Engineer: The target is a predicted phage DNA Endonuclease VII.

Target sequence: MTNELPVLSPLPTINAPGADALSVLRTTEPLARKQLIKIARTSQRAITLLLWKKQGGLCPLCGKEIDIKIPREGVMDHDHDSGEVRGILHRSCNAAEGKVANAAGQWGAKATDYPSIIRWLEAMLVYLKAPGTGYMYPTHKTAEEKHAASLYKRRQQSAKRKAQGPTKVRSMKPKVSE

Starting minibinder sequence: VEELLERMLDENLRRSAAQRERDAREAARNGGRPSRAARAHARAFARREDFLFDQMMYYFIILAQ

Co-folded model of the target and the binder:
């Protein structure tokens, strides 16, 4: 008998590539009455292809194309609290998001809920983009300083070898490991 | 054609979800085991989805390029 479409699930609209690709997959929810369609496991690949197409074929995280023909390259991502599918990510971008969120929650915000993690990550991005202090860390060396230090060490080692005489054993031994 | 395929898949998914809810209620009344009819419903929806998936692969990927 229930042959009618669920009325509460509007179709998202496609945005231009490089904009907010995730906005095309989400609805504006005026109240918390959004209903989700639970998909069967057998439906997952078809929905993955549909959502991939709706995203313009791009990963929302890196903005690059997902070759959907490569097995498991397009990963269906979901909100672990609600179960809602968020979109299709590269396999690698999905893994990266998981690692970043876990580290931010465990070591940064010291919380496991996404709102706390997101606030901490937003602060981190603002901090990383902010102007620096103008001070250089005391043990930091520029590429030129590293090069000069390497040349100086070579001169000191050469002088030590000349002062001690030839004790260098010429080795042609193969590597032990390979 | 692409918009039609998208609408057909969406409709099939909605009908499949509704049927699964009905079949689950029936199974709960009968000791939790899915009926033969419930398995037949699932297979029929899966066949329609496989057809739509193949058409989407063709029109979204092969013909688009």
């Amino acid at each position: 008998m229930t042959n009618e479409l669920p009325v509460l699930s509007p179709l998202p609209t496609i945005n231009a590539p490089g904009a907010d690709a995730l906005s095309v997959l989400r609805t504006t929810e005026p109240l918390a009455r959004k209903q989700l369609i639970k998909i069967a496991r057998t439906s997952q690949r078809a929905i993955t292809l549909l959502l991939w197409k709706k995203q313009g074929g791009l990963c929302p995280l890196c903005g690059k194309e997902i070759d959907i023909k490569i097995p498991r390259e397009g990963v269906m991502d979901h909100d672990h609290d609600s179960g809602e599918v968020r979109g299709i990510l590269h396999r690698s971008c999905n893994a990266a998001e998981g690692k970043v969120a876990n580290a931010a929650g465990q070591w940064g915000a010291k919380a496991t809920d996404y709102p706390s993690i997101i606030r901490w990550l937003e602060a981190m991005l603002v901090y990383l983009k902010a102007p620096g202090t103008g001070y250089m860390y005391p043990t930091h060396k520029t590429a030129e300083e590293k090069h000069a230090a390497s040349l100086y060490k070579r001169r000191q080692q050469s002088a030590k070898r000349k002062a001690q005489g030839p004790t260098k054993v010429r080795s042609m031994k193969p590597k032990v490991s390979e | 054609v692409e918009e039609l395929l998208e609408r057909m898949l969406d409709e099939n998914l909605r009908r499949s979800a509704a049927q699964r809810e009905r079949d689950a209620r029936e199974a709960a009344r009968n000791g939790g085991r899915p009926s033969r009819a419930a398995r037949a419903h699932a297979r029929a929806f899966a066949r329609r989805e496989d057809f739509l998936f193949d058409q989407m692969m063709y029109y979204f990927i092969i013909l688009a390029q």

Analyst: Every structure and effect here comes from a computed prediction of the interface, not a measurement.

Engineer: Does the E49D variant, changed in binder helix 2, still hold onto the target as well as the start?

Analyst: Yes, and far better in the prediction, so it becomes the parent. The start has no reliable placement, whereas D49 hydrogen-bonds to target T42 and S43, including the S43 backbone. The shorter side chain probably sets its carboxylate at a suitable distance from these donors.

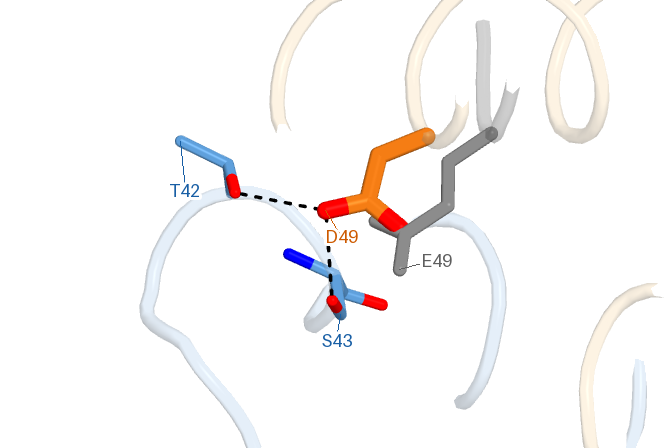
E49D beside target T42 and S43, with the old side chain gray, the new one orange and target residues blue. These views use one predicted model apiece and draw its polar contacts as dashes; the text counts only contacts that most of the models share.

Engineer: I'd welcome your opinion on whether F53R, also in helix 2, pushes affinity up or down.

Analyst: Down, as predicted by the model, so the parent stays. Binder F53 rests against target R45, A46 and L49, and arginine loses L49. Binder D50 also loses its salt bridge to target R45, and binder M56 its contact with target L50. A positive charge may sit poorly beside R45.

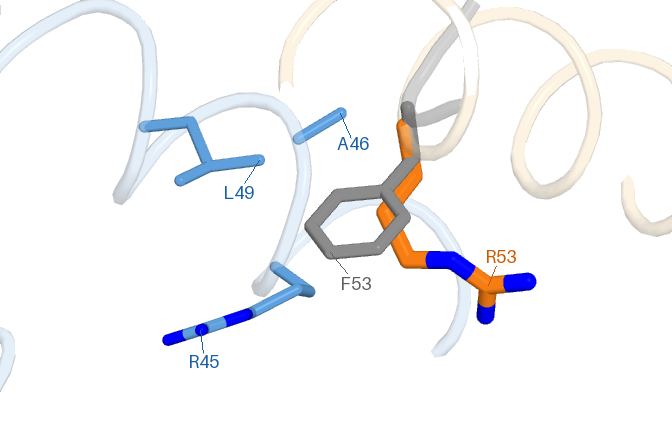
F53R with target R45, A46 and L49.

Engineer: Does F53Y weaken or strengthen binding?

Analyst: It strengthens predicted binding and joins E49D in the parent. Tyrosine meets the same target residues, R45, A46 and L49. An aromatic ring seems to suit this patch, though the contacts don't explain the hydroxyl's benefit.

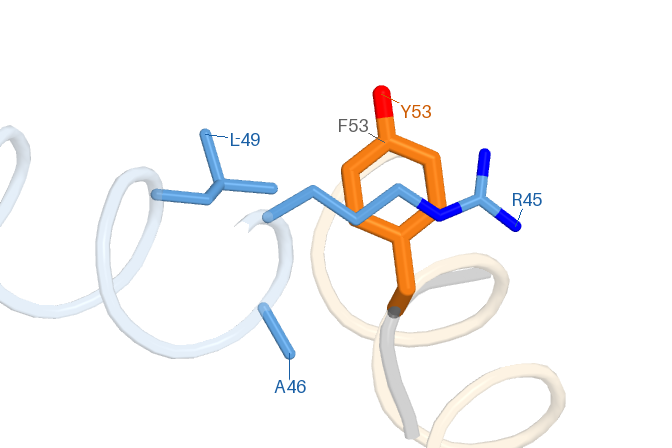
F53Y with target R45, A46 and L49.

Engineer: With R20L in helix 1, does the binder hold on as well as before?

Analyst: No, it is predicted to hold far less well. Binder R20 hydrogen-bonds to the backbone of target K38 and lies against target A40. Leucine, shorter and without a side-chain donor, makes no lasting contact. The parent keeps R20.

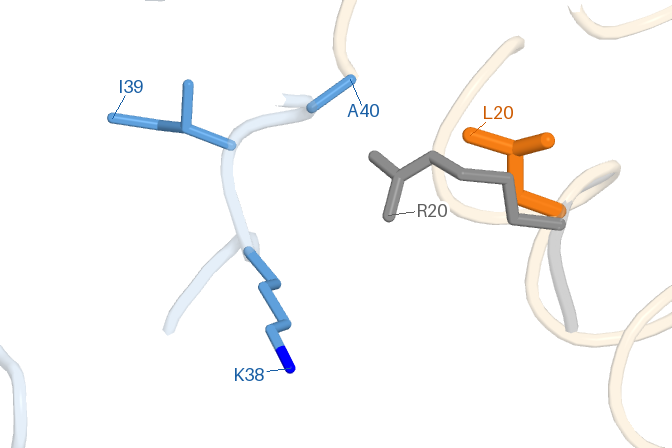
R20L with target K38, I39 and A40.

Engineer: Would you expect A17H, on the same helix, to push affinity up or down?

Analyst: Neither direction, it seems from the prediction, so A17 stays. The alanine only grazes target loop residues I37 and K38. Histidine settles against I37, which apparently adds little.

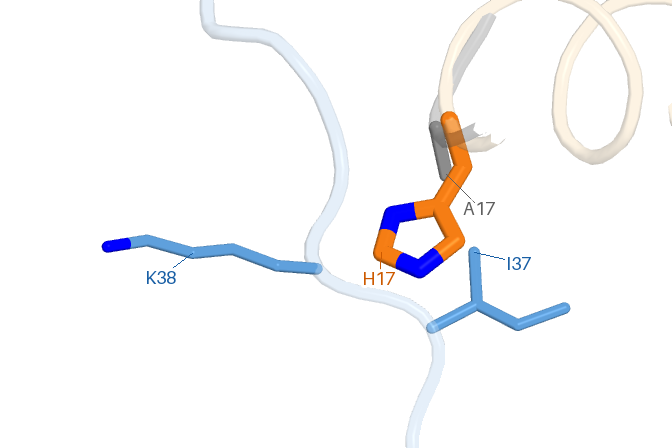
A17H with target I37 and K38.

Engineer: Does E2K, near the start of helix 1, weaken or strengthen binding?

Analyst: It greatly weakens modelled binding and is dropped. Binder E2 forms a salt bridge with target K53, while lysine puts a like charge there, making repulsion the likely cause. The binder also shifts, with its F60 replacing its M56 against target L50.

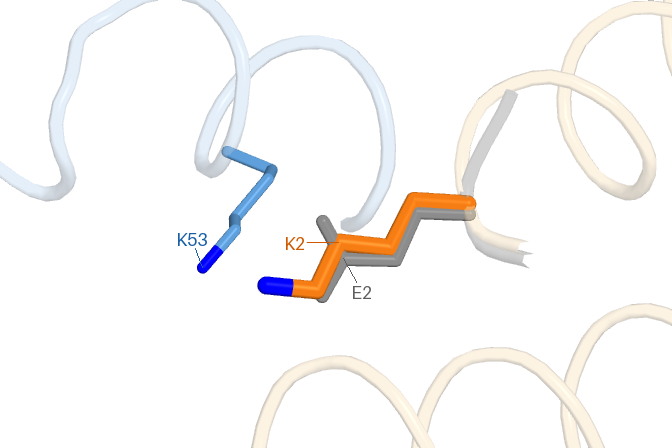
E2K near target K53, with the old binder overlaid on the new pose.

Engineer: Does the D49S variant grip the target as well as the parent?

Analyst: No, its predicted grip is far weaker, so D49 remains. Serine still hydrogen-bonds to target S43 but loses that residue's backbone and target T42. Binder L13 gains contact with target I37, but binder E2 loses its salt bridge and R20 its loop contacts. Serine may be too small to anchor this arrangement.

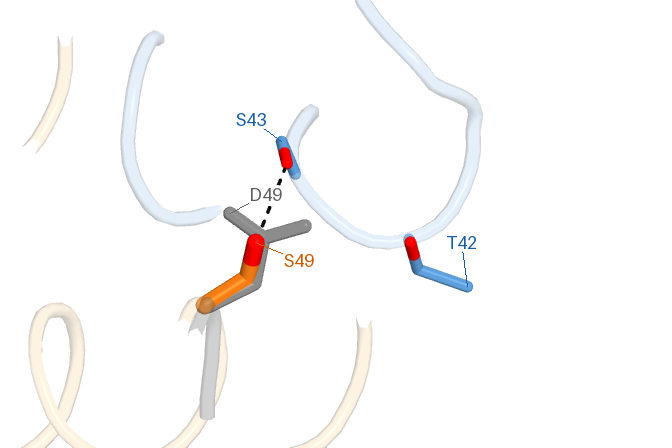
D49S with target T42 and S43.

Engineer: In your view, does F60R in helix 2 move affinity up or down?

Analyst: Far down, by the prediction, and the parent is unchanged. Binder F60 lies against target L49 and K53, whereas the arginine design cannot be placed with confidence. Trading a hydrophobic ring for a positive charge near K53 is plausibly to blame.

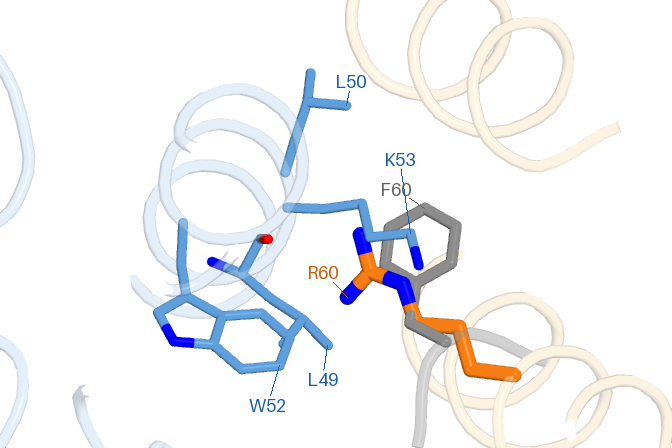
F60R overlaid on the parent's pose, with target L49, L50, W52 and K53.

Engineer: And does F60M weaken or strengthen binding?

Analyst: It weakens computed binding, so F60 stays. Methionine loses target L49 and only brushes target K53. Hydrophobicity alone seems insufficient, and the ring's broad face probably matters.

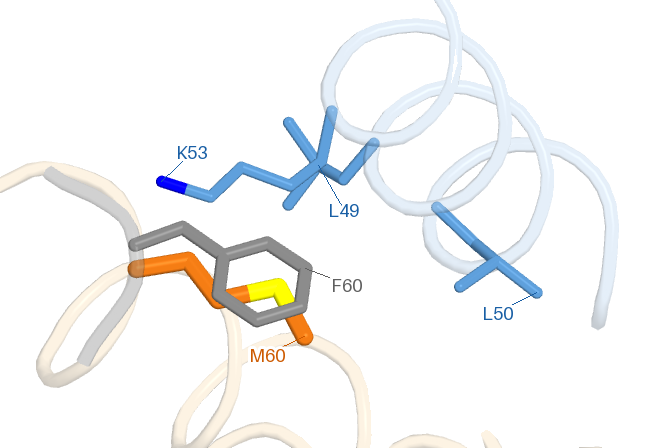
F60M with target L49, L50 and K53.

Engineer: Does the D49N design hold on as well as the parent?

Analyst: No, far less well in the model, and it is set aside. Asparagine touches target T42 and S43 but hydrogen-bonds only to T42. Binder L9 and R14 lose target L50 and I37, respectively, and binder R20 loses its backbone bond. Since glutamate, serine and asparagine all fall short, the site appears to need both aspartate's length and its charge.

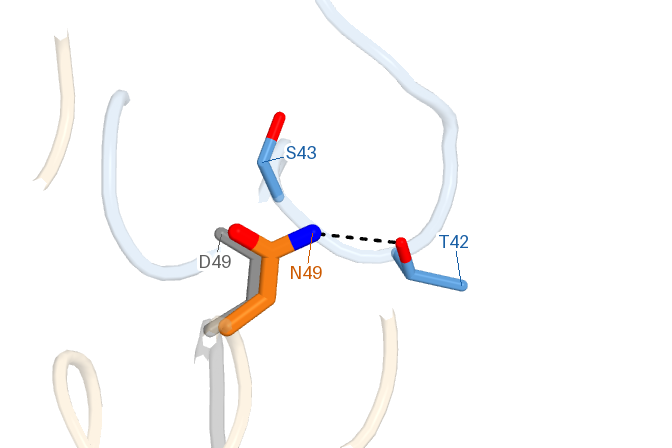
D49N with target T42 and S43.

Engineer: Which way does R20W push affinity?

Analyst: Predicted affinity drops sharply, so R20 is retained. The design has no dependable pose in which to read contacts. Like leucine, tryptophan presumably cannot reproduce arginine's flexible reach to the target K38 backbone.

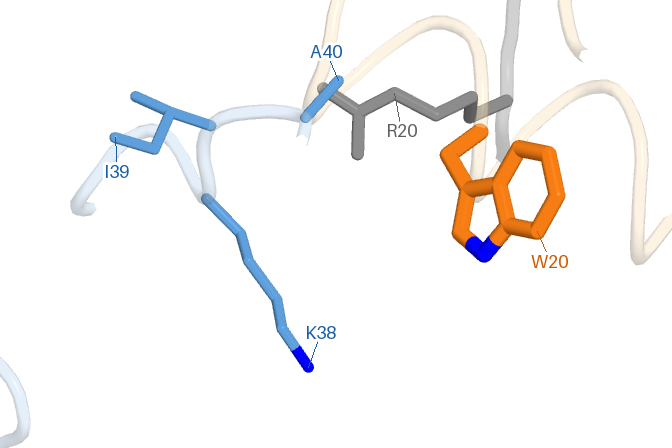
R20W overlaid on the parent's pose, with target K38, I39 and A40.

Engineer: Does A46T, in binder helix 2, weaken or strengthen binding?

Analyst: It weakens predicted binding greatly and is not kept. Both alanine and threonine sit against target T42, so the contacts leave this unexplained. A branched side chain might crowd the spot or suit the helix less well.

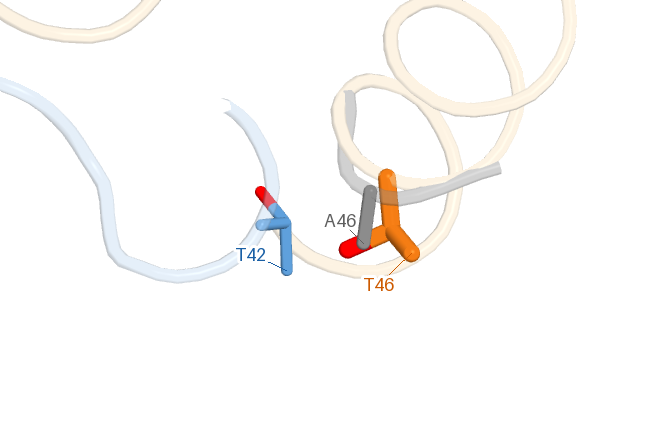
Binder mutation A46T with target T42.

Engineer: With M56E, on that same helix, is the target held as well as before?

Analyst: No, the computed hold is far weaker, and the parent stands. Binder M56 nestles among target A46, L49 and L50, while the glutamate design finds no convincing placement. Burying a charge in that nonpolar patch is probably costly.

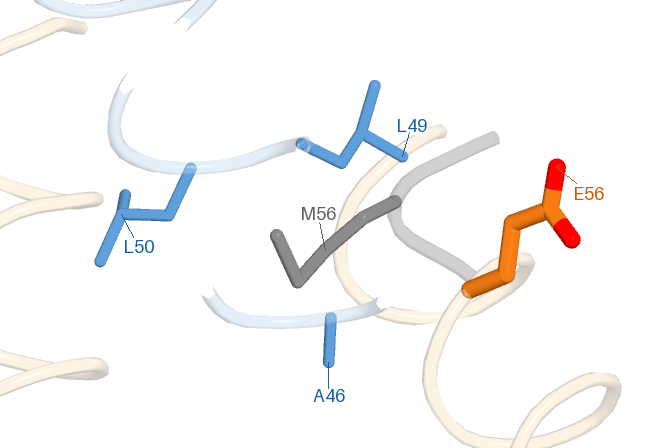
M56E overlaid on the parent's pose, with target A46, L49 and L50.

Engineer: What is your opinion of M56A: affinity up or down?

Analyst: Far down in the prediction, so M56 stays. Again the pose is uncertain. Alanine adds no charge, which suggests that the patch at target A46, L49 and L50 also needs enough nonpolar bulk to cover it.

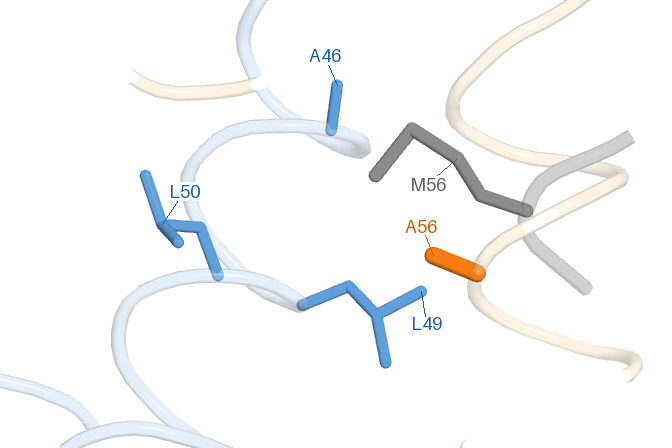
M56A with target A46, L49 and L50.

Engineer: Does I61V, toward the end of helix 2, weaken or strengthen binding?

Analyst: It strengthens modelled binding and is carried forward. Valine keeps isoleucine's contacts with target W52, I68 and K69 but gives up target L49. Meanwhile binder F60 moves from target L49 to L50. The smaller side chain may let this end of the helix settle more comfortably.

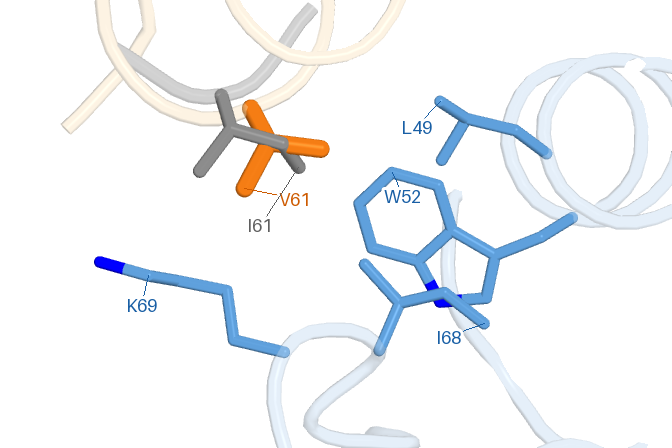
I61V with target L49, W52, I68 and K69.

Engineer: Which design is best overall?

Analyst: E49D/F53Y/I61V, which has a confidently modelled interface and is predicted to bind far better than the start.

Its sequence: VEELLERMLDENLRRSAAQRERDAREAARNGGRPSRAARAHARAFARRDDFLYDQMMYYFVILAQ

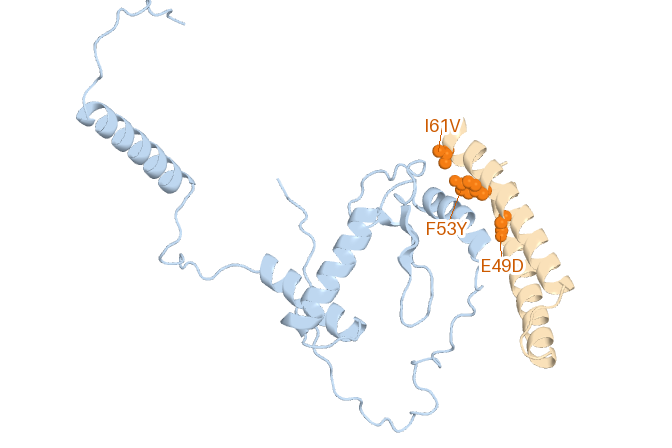
The whole E49D/F53Y/I61V complex, with the target pale blue, the binder pale orange and the mutated side chains as orange spheres.

Engineer: What does this target want from a binder?

Analyst: The predictions favor well-fitted polar anchors around a hydrophobic face. The anchors are binder D49 at target T42 and S43, binder R20 at the target K38 backbone, and acidic binder E2 opposite target K53.

Along binder helix 2, they favor a small alanine at 46, an aromatic at 53 with tyrosine ahead of phenylalanine, methionine at 56 and phenylalanine at 60. The last three cover the target helix from R45 to K53. At binder position 61, valine does better than isoleucine beside target W52, I68 and K69.

Other modelled contacts go untested by mutation. Binder E6 and D50 form salt bridges with target K54 and R45, respectively, and binder L9, L13, R14 and M57 add packing.

The predictions argue against positive charge at binder positions 2, 53 and 60, near the target's basic side chains. They also disfavor hydrophobic replacements for R20, threonine at 46, charge or lost bulk at 56, losing the ring at 60, and even close relatives of aspartate at 49.